# Redesigning a nanobody against a Streptomyces RelE family toxin

The nanobody covered a surface formed by the toxin's strands, their neighbouring loops, one side of a helix and the C-terminal tail. This surface mixed aromatic and aliphatic side chains with acidic ones. The toxin belongs to a type II toxin-antitoxin system.

Target sequence: MASTPRFTTTAQSALHALSPDVLQRYWTEIQSIAADPYGKGRPLRGIEDPYDRVLSFGDGWIRYSVRPLEEPEVLITDLDWYTL

Starting nanobody: QVQLQESGGGLVQAGGSLTLSCAVSGLISRIRNMGWFRQAPGKEREFVAAIAWIIGKIYYTDSVKGRFTISRDNAKNTVFLQMNSLKPEDTAVYYCAAFRSPRGVDLSDPEAVSYWGQGTQVTVSS

Here is the predicted structure of the unmutated complex.
Amino acid sequence: MASTPRFTTTAQSALHALSPDVLQRYWTEIQSIAADPYGKGRPLRGIEDPYDRVLSFGDGWIRYSVRPLEEPEVLITDLDWYTL
Amino acid sequence: QVQLQESGGGLVQAGGSLTLSCAVSGLISRIRNMGWFRQAPGKEREFVAAIAWIIGKIYYTDSVKGRFTISRDNAKNTVFLQMNSLKPEDTAVYYCAAFRSPRGVDLSDPEAVSYWGQGTQVTVSS
Repeated sequence: MASTPRFTTTAQSALHALSPDVLQRYWTEIQSIAADPYGKGRPLRGIEDPYDRVLSFGDGWIRYSVRPLEEPEVLITDLDWYTL
Repeated sequence: QVQLQESGGGLVQAGGSLTLSCAVSGLISRIRNMGWFRQAPGKEREFVAAIAWIIGKIYYTDSVKGRFTISRDNAKNTVFLQMNSLKPEDTAVYYCAAFRSPRGVDLSDPEAVSYWGQGTQVTVSS
């Protein structure tokens, strides 16, 4: 059915380093990506590559790729967050 | 190793504009964020602006919002700071900064910076 997002080793390590409150926010955003992989975020490198995408929110971002299958597969590839 | 070279500083009248440039060379593949800090005489180095290198997300300290614009030219590995409506309070040495890692950095903390440029003087006269 709907694909569960996968994570690169890089993305998993980044998620593991988040505090619980920040992690909950990231999980919510990741689930929103999985629910609407092309409607969320934007192409990182422009419309030529609609598959390498980024979602920005608050003081953070998530980079992900979408495989264009009958049931799209989402791979979370990187993320970061900042304090100011 | 990464080298940062600032240029574009100088003397300008209040209300005027300057554009600073920072040429980035060396092993740039590990840079996650770039930014600008400034240091006025007798004060600590303070955050001005930053750009998340991969995605282009931009951050400013409150006192420069609406007046300063950070940008990049990927073709030339150059970061810019366009400074408009300059005030005498903006007088400082401006430093280009690069952040390699780790993630979750405090963009406003000079101790989080991995590489600094030599600095360029900006002097705003009344």

Every structure and effect described here came from computer prediction rather than measurement. Each design was made from, and compared with, the best one so far, called the template. Numbering runs sequentially along each chain instead of following an antibody scheme, and residues belong to the nanobody unless identified as the target's.

## 1. Gly104Ala and Val105Ala

Gly104Ala with Val105Ala, both in CDR3, was predicted to be severely damaging. The original residues had formed backbone hydrogen bonds with target Asp80, Trp81 and Thr83, and Val105 had rested against target Tyr82. The new design could not be placed reliably, leaving it unclear which change was responsible.

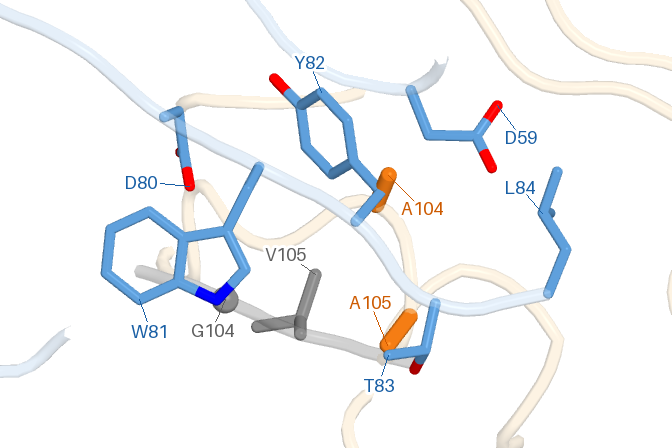
Gly104Ala and Val105Ala laid onto the earlier pose near target Asp80, Trp81, Tyr82 and Thr83, with old side chains gray, new ones orange and target residues blue. Each close-up shows one of several predicted models, with close polar atoms joined by dashes; the text follows the consensus of the predictions, so the two can differ.

## 2. Leu107Glu

Leu107Glu in CDR3 was expected to hurt greatly. Leucine had nestled against target Tyr82 and Leu84 while its backbone bonded to target Thr83. With glutamate, no dependable binding arrangement emerged, probably because a charge suited this hydrophobic patch poorly.

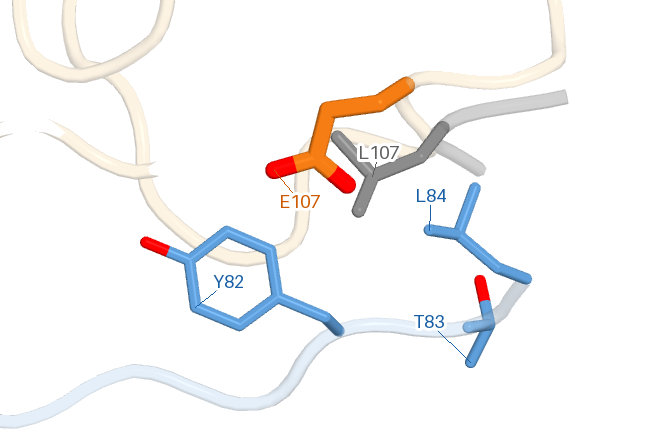
Leu107Glu beside target Tyr82, Thr83 and Leu84.

## 3. Pro102Arg and Arg103Tyr

Pro102Arg with Arg103Tyr in CDR3 was predicted to be advantageous. Proline had made no lasting contact, whereas Arg102 grazed target Thr10, Asp78 and Asp80. Tyr103 gave up the old arginine's salt bridge to target Asp78 but lay against target Ala14, Ala17 and Trp81, a nonpolar surface plausibly suited to a ring. Elsewhere, Lys57 gained a salt bridge to target Asp59. Both changes entered the template.

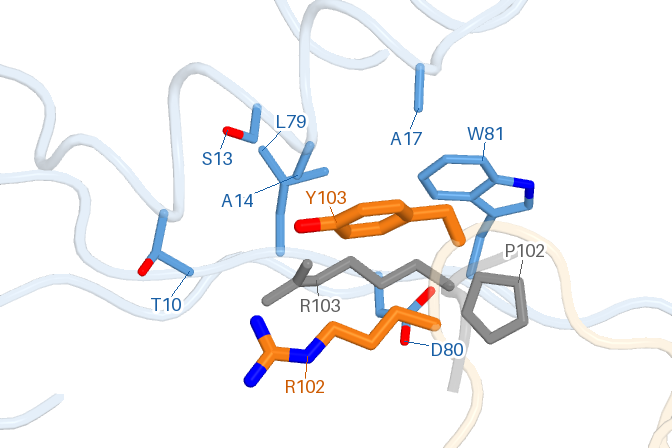
Arg103Tyr and Pro102Arg near target Thr10, Ala14, Ala17, Asp80 and Trp81.

## 4. Ile54Val and Asp106Ser

Ile54Val in CDR2 with Asp106Ser in CDR3 was predicted to be tolerated, without gain. The shorter valine still reached target Trp61 but no longer target Leu44. Serine only brushed target Leu84, against which aspartate had rested. These contacts appeared dispensable, and the template stayed unchanged.

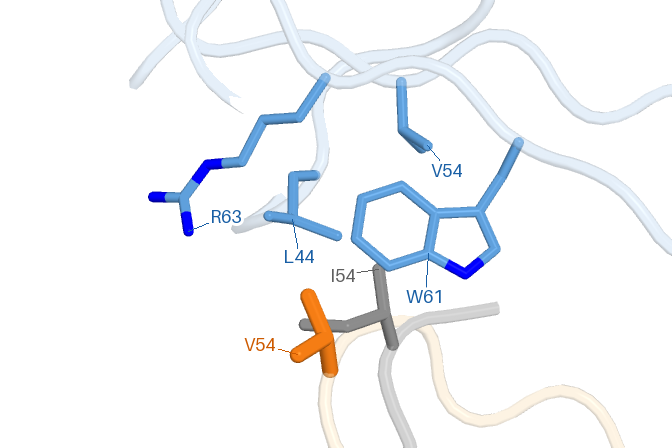
Ile54Val near target Leu44, Val54, Trp61 and Arg63.

## 5. Val105Thr

Val105Thr was expected to make little difference. Threonine lost valine's contact with target Tyr82 but retained backbone pairing with target Thr83. Its similar branched shape may have preserved the course of the loop. Valine was kept.

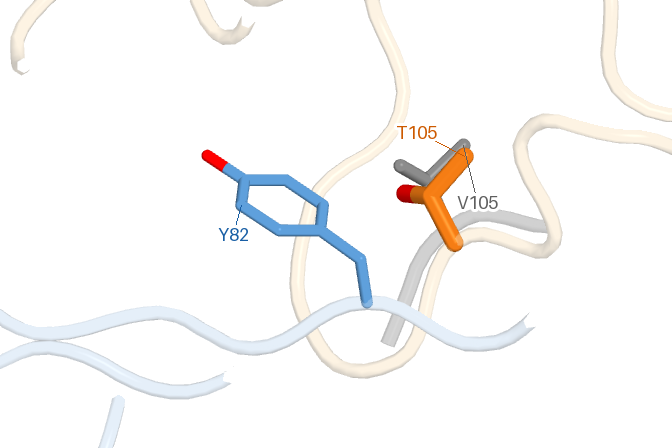
Val105Thr beside target Tyr82.

## 6. Ala52Val and Asp106Asn

Ala52Val in CDR2 together with Asp106Asn was expected to help. Both positions kept their partners, target Tyr82 and Leu84 respectively. Arg102 gained a salt bridge to target Asp78, although Asn33 lost its hydrogen bond to target Tyr82. Fuller packing by valine or removal of a charge near an acidic surface could each have contributed. The pair was carried forward.

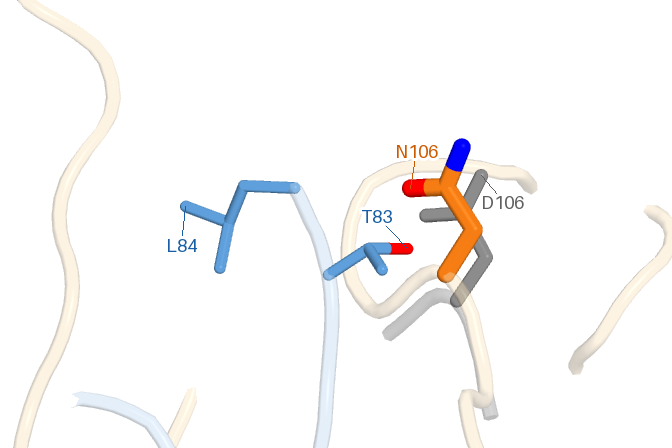
Asp106Asn beside target Thr83 and Leu84.

## 7. Arg100Glu

The CDR3 charge reversal Arg100Glu was predicted to be neutral. Neither side chain engaged the target consistently, which probably explained the indifference. The template retained arginine.

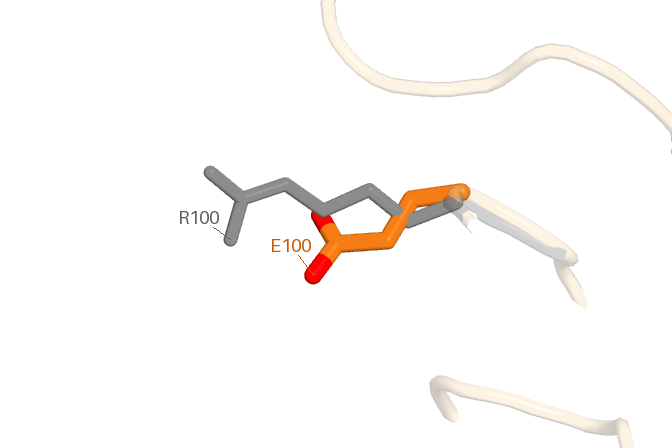
Arg100Glu, with no target residue close enough to draw.

## 8. Asn33Trp and Gly104Ile

Asn33Trp in CDR1 with Gly104Ile was predicted to be highly damaging. Tryptophan scarcely reached target Tyr82, which asparagine had lain against. Ile104 met target Ala17, Leu18 and Trp81, but glycine's backbone bond to target Trp81 passed to Val105, and Arg102 lost its salt bridge. The added bulk may have displaced CDR3, although neither change was tested alone.

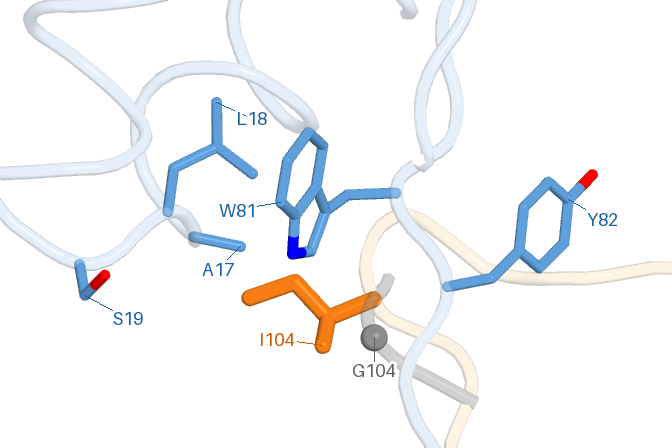
Gly104Ile near target Ala17, Leu18, Trp81 and Tyr82.

## 9. Tyr59Ser and Gly104Leu

A large loss was predicted for Tyr59Ser in CDR2 with Gly104Leu. Serine still touched target Leu84 but lost tyrosine's hydrogen bond and packing with target Asp59. Leu104 kept the backbone bond to target Trp81 and leaned against that residue, while Tyr103 lost contact with it. Either the missing ring or crowding in CDR3 could have been responsible.

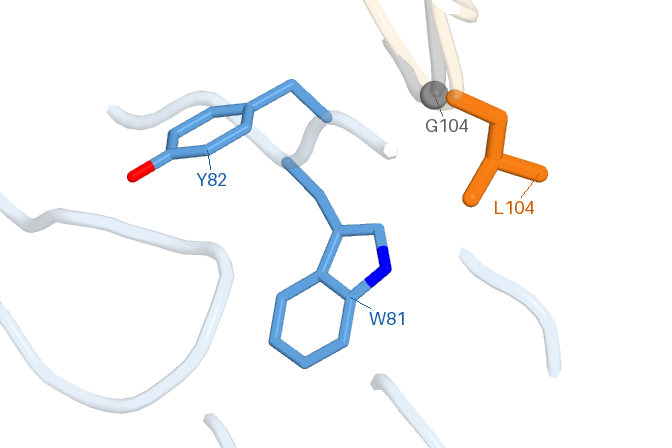
Gly104Leu beside target Trp81 and Tyr82.

## 10. Arg32Asn

Arg32Asn in CDR1 was predicted to be advantageous. Arginine had formed salt bridges with target Asp78 and Asp80, whereas asparagine only skimmed the latter. However, Arg102 now settled against target Trp61 and Asp80, and Tyr59 gained a hydrogen bond to target Tyr82. The arginines may have been competing for the same acidic patch. This design became the template.

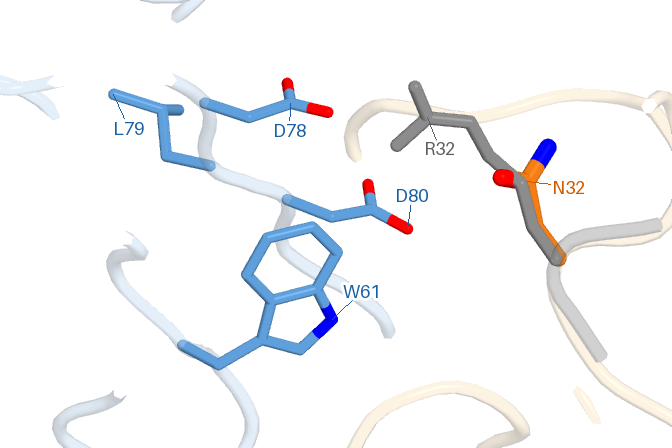
Arg32Asn near target Trp61, Asp78, Leu79 and Asp80.

## 11. Tyr59Lys and Leu107Gly

Combining Tyr59Lys with Leu107Gly was expected to hurt badly. Lysine reached target Leu84 but lost tyrosine's hydrogen bonds to target Asp59 and Tyr82. Glycine preserved the backbone bond to target Thr83 without leucine's packing against target Tyr82 and Leu84. Together, the changes probably left the target's tail poorly covered.

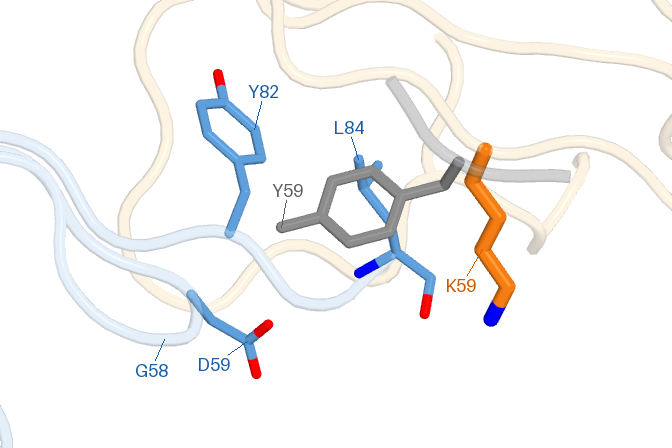
Tyr59Lys near target Gly58, Asp59, Tyr82 and Leu84.

## 12. Arg102Pro and Tyr103Arg

Restoring the starting residues through Arg102Pro and Tyr103Arg was predicted to be very damaging. Arg103 took over the bonds to target Asp78 and Leu79, but proline contributed no stable contact, and tyrosine's contact with target Ala17 disappeared. The template's pair apparently worked better because it served both the acidic patch and the helix.

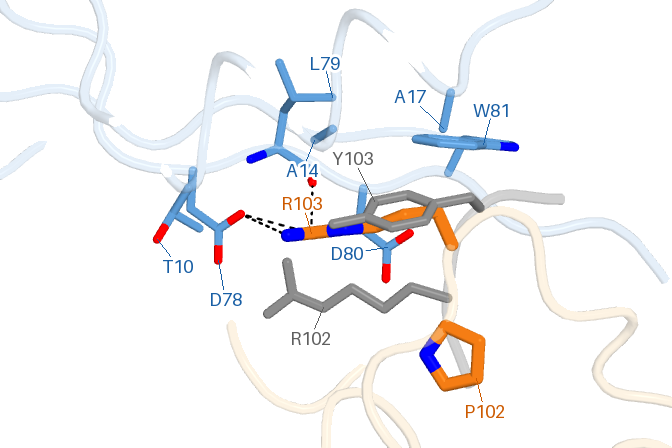
Tyr103Arg and Arg102Pro near target Ala14, Ala17, Asp78, Leu79, Asp80 and Trp81.

## 13. Val105Thr

On the updated template, Val105Thr was predicted to be tolerated. Backbone pairing with target Thr83 persisted, while Arg102 exchanged contact with target Trp61 for a salt bridge to target Asp80. With no net benefit, the change was not adopted.

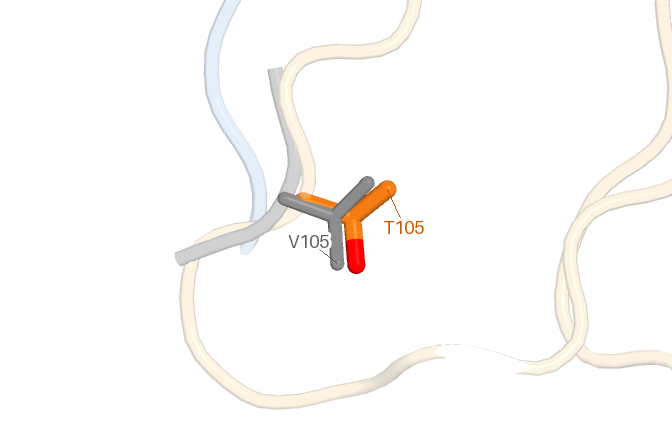
Val105Thr, with no target residue near enough to show.

## 14. Asp109Lys

Asp109Lys in CDR3 was expected neither to help nor to hurt. Neither residue held onto the target, so the charge probably mattered little. Asn106 regained contact with target Leu84, but the template stood.

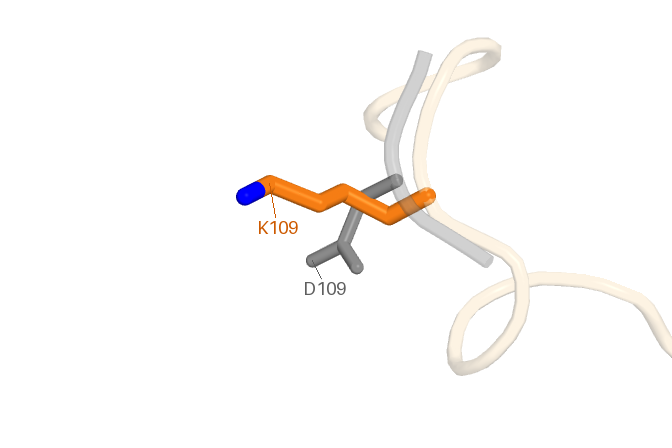
Asp109Lys, with no target residue within drawing range.

## 15. Val105Thr and Asp109Lys

Val105Thr with Asp109Lys was predicted to have no appreciable effect. Thr105 maintained the backbone bond to target Thr83, and Lys109 made no persistent contact. The shifts at Arg102 and Asn106 matched those of the separate changes, and neither change was kept.

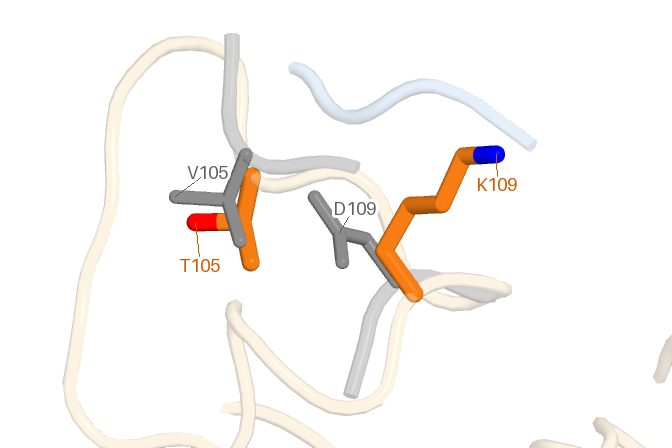
Val105Thr and Asp109Lys, with no target residue close enough to appear.

## 16. Arg100Glu and Val105Thr

Arg100Glu with Val105Thr was predicted to be tolerated but no better. Position 100 remained unengaged, threonine kept the bond to target Thr83, and Arg102 again traded target Trp61 for a salt bridge to target Asp80. The template was retained.

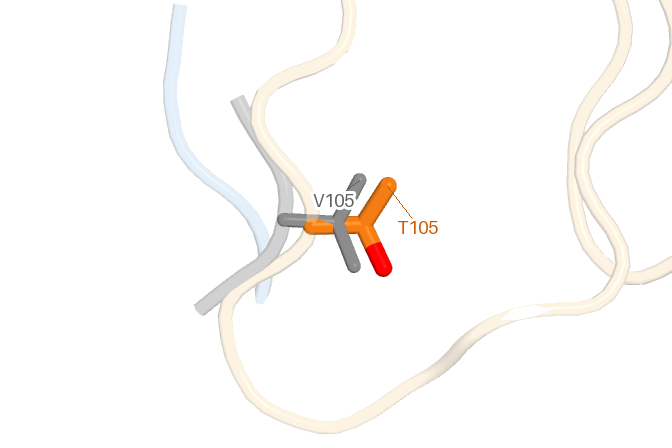
Val105Thr, with no target residue sufficiently close to draw.

## 17. Val52Tyr and Tyr103Phe

Val52Tyr with Tyr103Phe was expected to hurt substantially. Tyr52 left valine's partner, target Tyr82, and formed hydrogen bonds with target Asp80 and Trp81. It also met target Trp61, while Ile54 lost its hold on target Leu44 and Trp61. Phe103 kept tyrosine's helix contacts. Crowding by Tyr52 was a plausible cause, but the missing hydroxyl at position 103 could not be excluded.

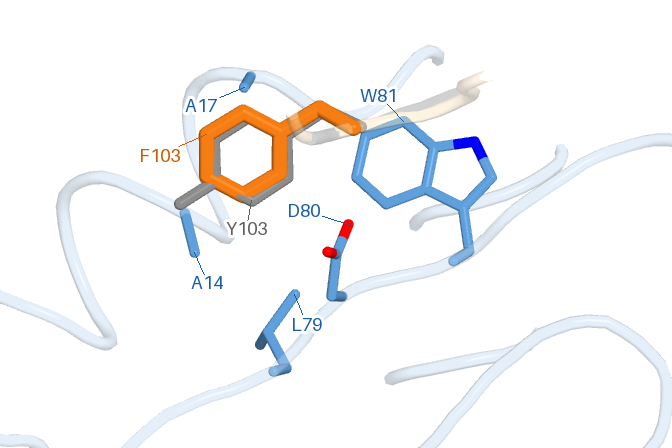
Tyr103Phe near target Ala14, Ala17, Asp80 and Trp81.

## The final design

Design 10 was the best overall, carrying Arg32Asn, Ala52Val, Pro102Arg, Arg103Tyr and Asp106Asn. It was predicted to be far better than the starting nanobody, and its interface was modelled with confidence.

Final sequence: QVQLQESGGGLVQAGGSLTLSCAVSGLISRINNMGWFRQAPGKEREFVAAIVWIIGKIYYTDSVKGRFTISRDNAKNTVFLQMNSLKPEDTAVYYCAAFRSRYGVNLSDPEAVSYWGQGTQVTVSS

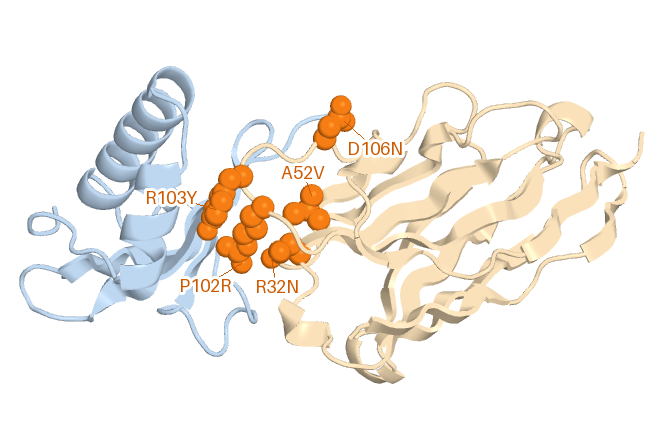
The final complex, with the target pale blue, the binder pale orange and side chains that differ from the start as orange spheres.

## What the target wants from a binder

The predictions favored a CDR3 that paired its backbone with target Trp81 and Thr83 through positions 104, 105 and 107. They favored arginine at 102 for target Asp78 and Asp80, tyrosine at 103 for target Ala14 and Ala17, and asparagine over a second arginine at 32.

Target Tyr82 and Leu84 were best covered by hydrophobic and aromatic side chains: Phe47, a compact Val52, Tyr59 and Leu107. Ile54 and Ile55 supplied aliphatic contacts around target Trp61. Position 105 accepted valine or threonine, and positions 100 and 109 tolerated either charge.

The clearest thing to avoid was an acidic residue at 107. Replacing Gly104 or Tyr59, or placing a large ring at 33 or 52, also accompanied large predicted losses, although these changes were only tested in pairs.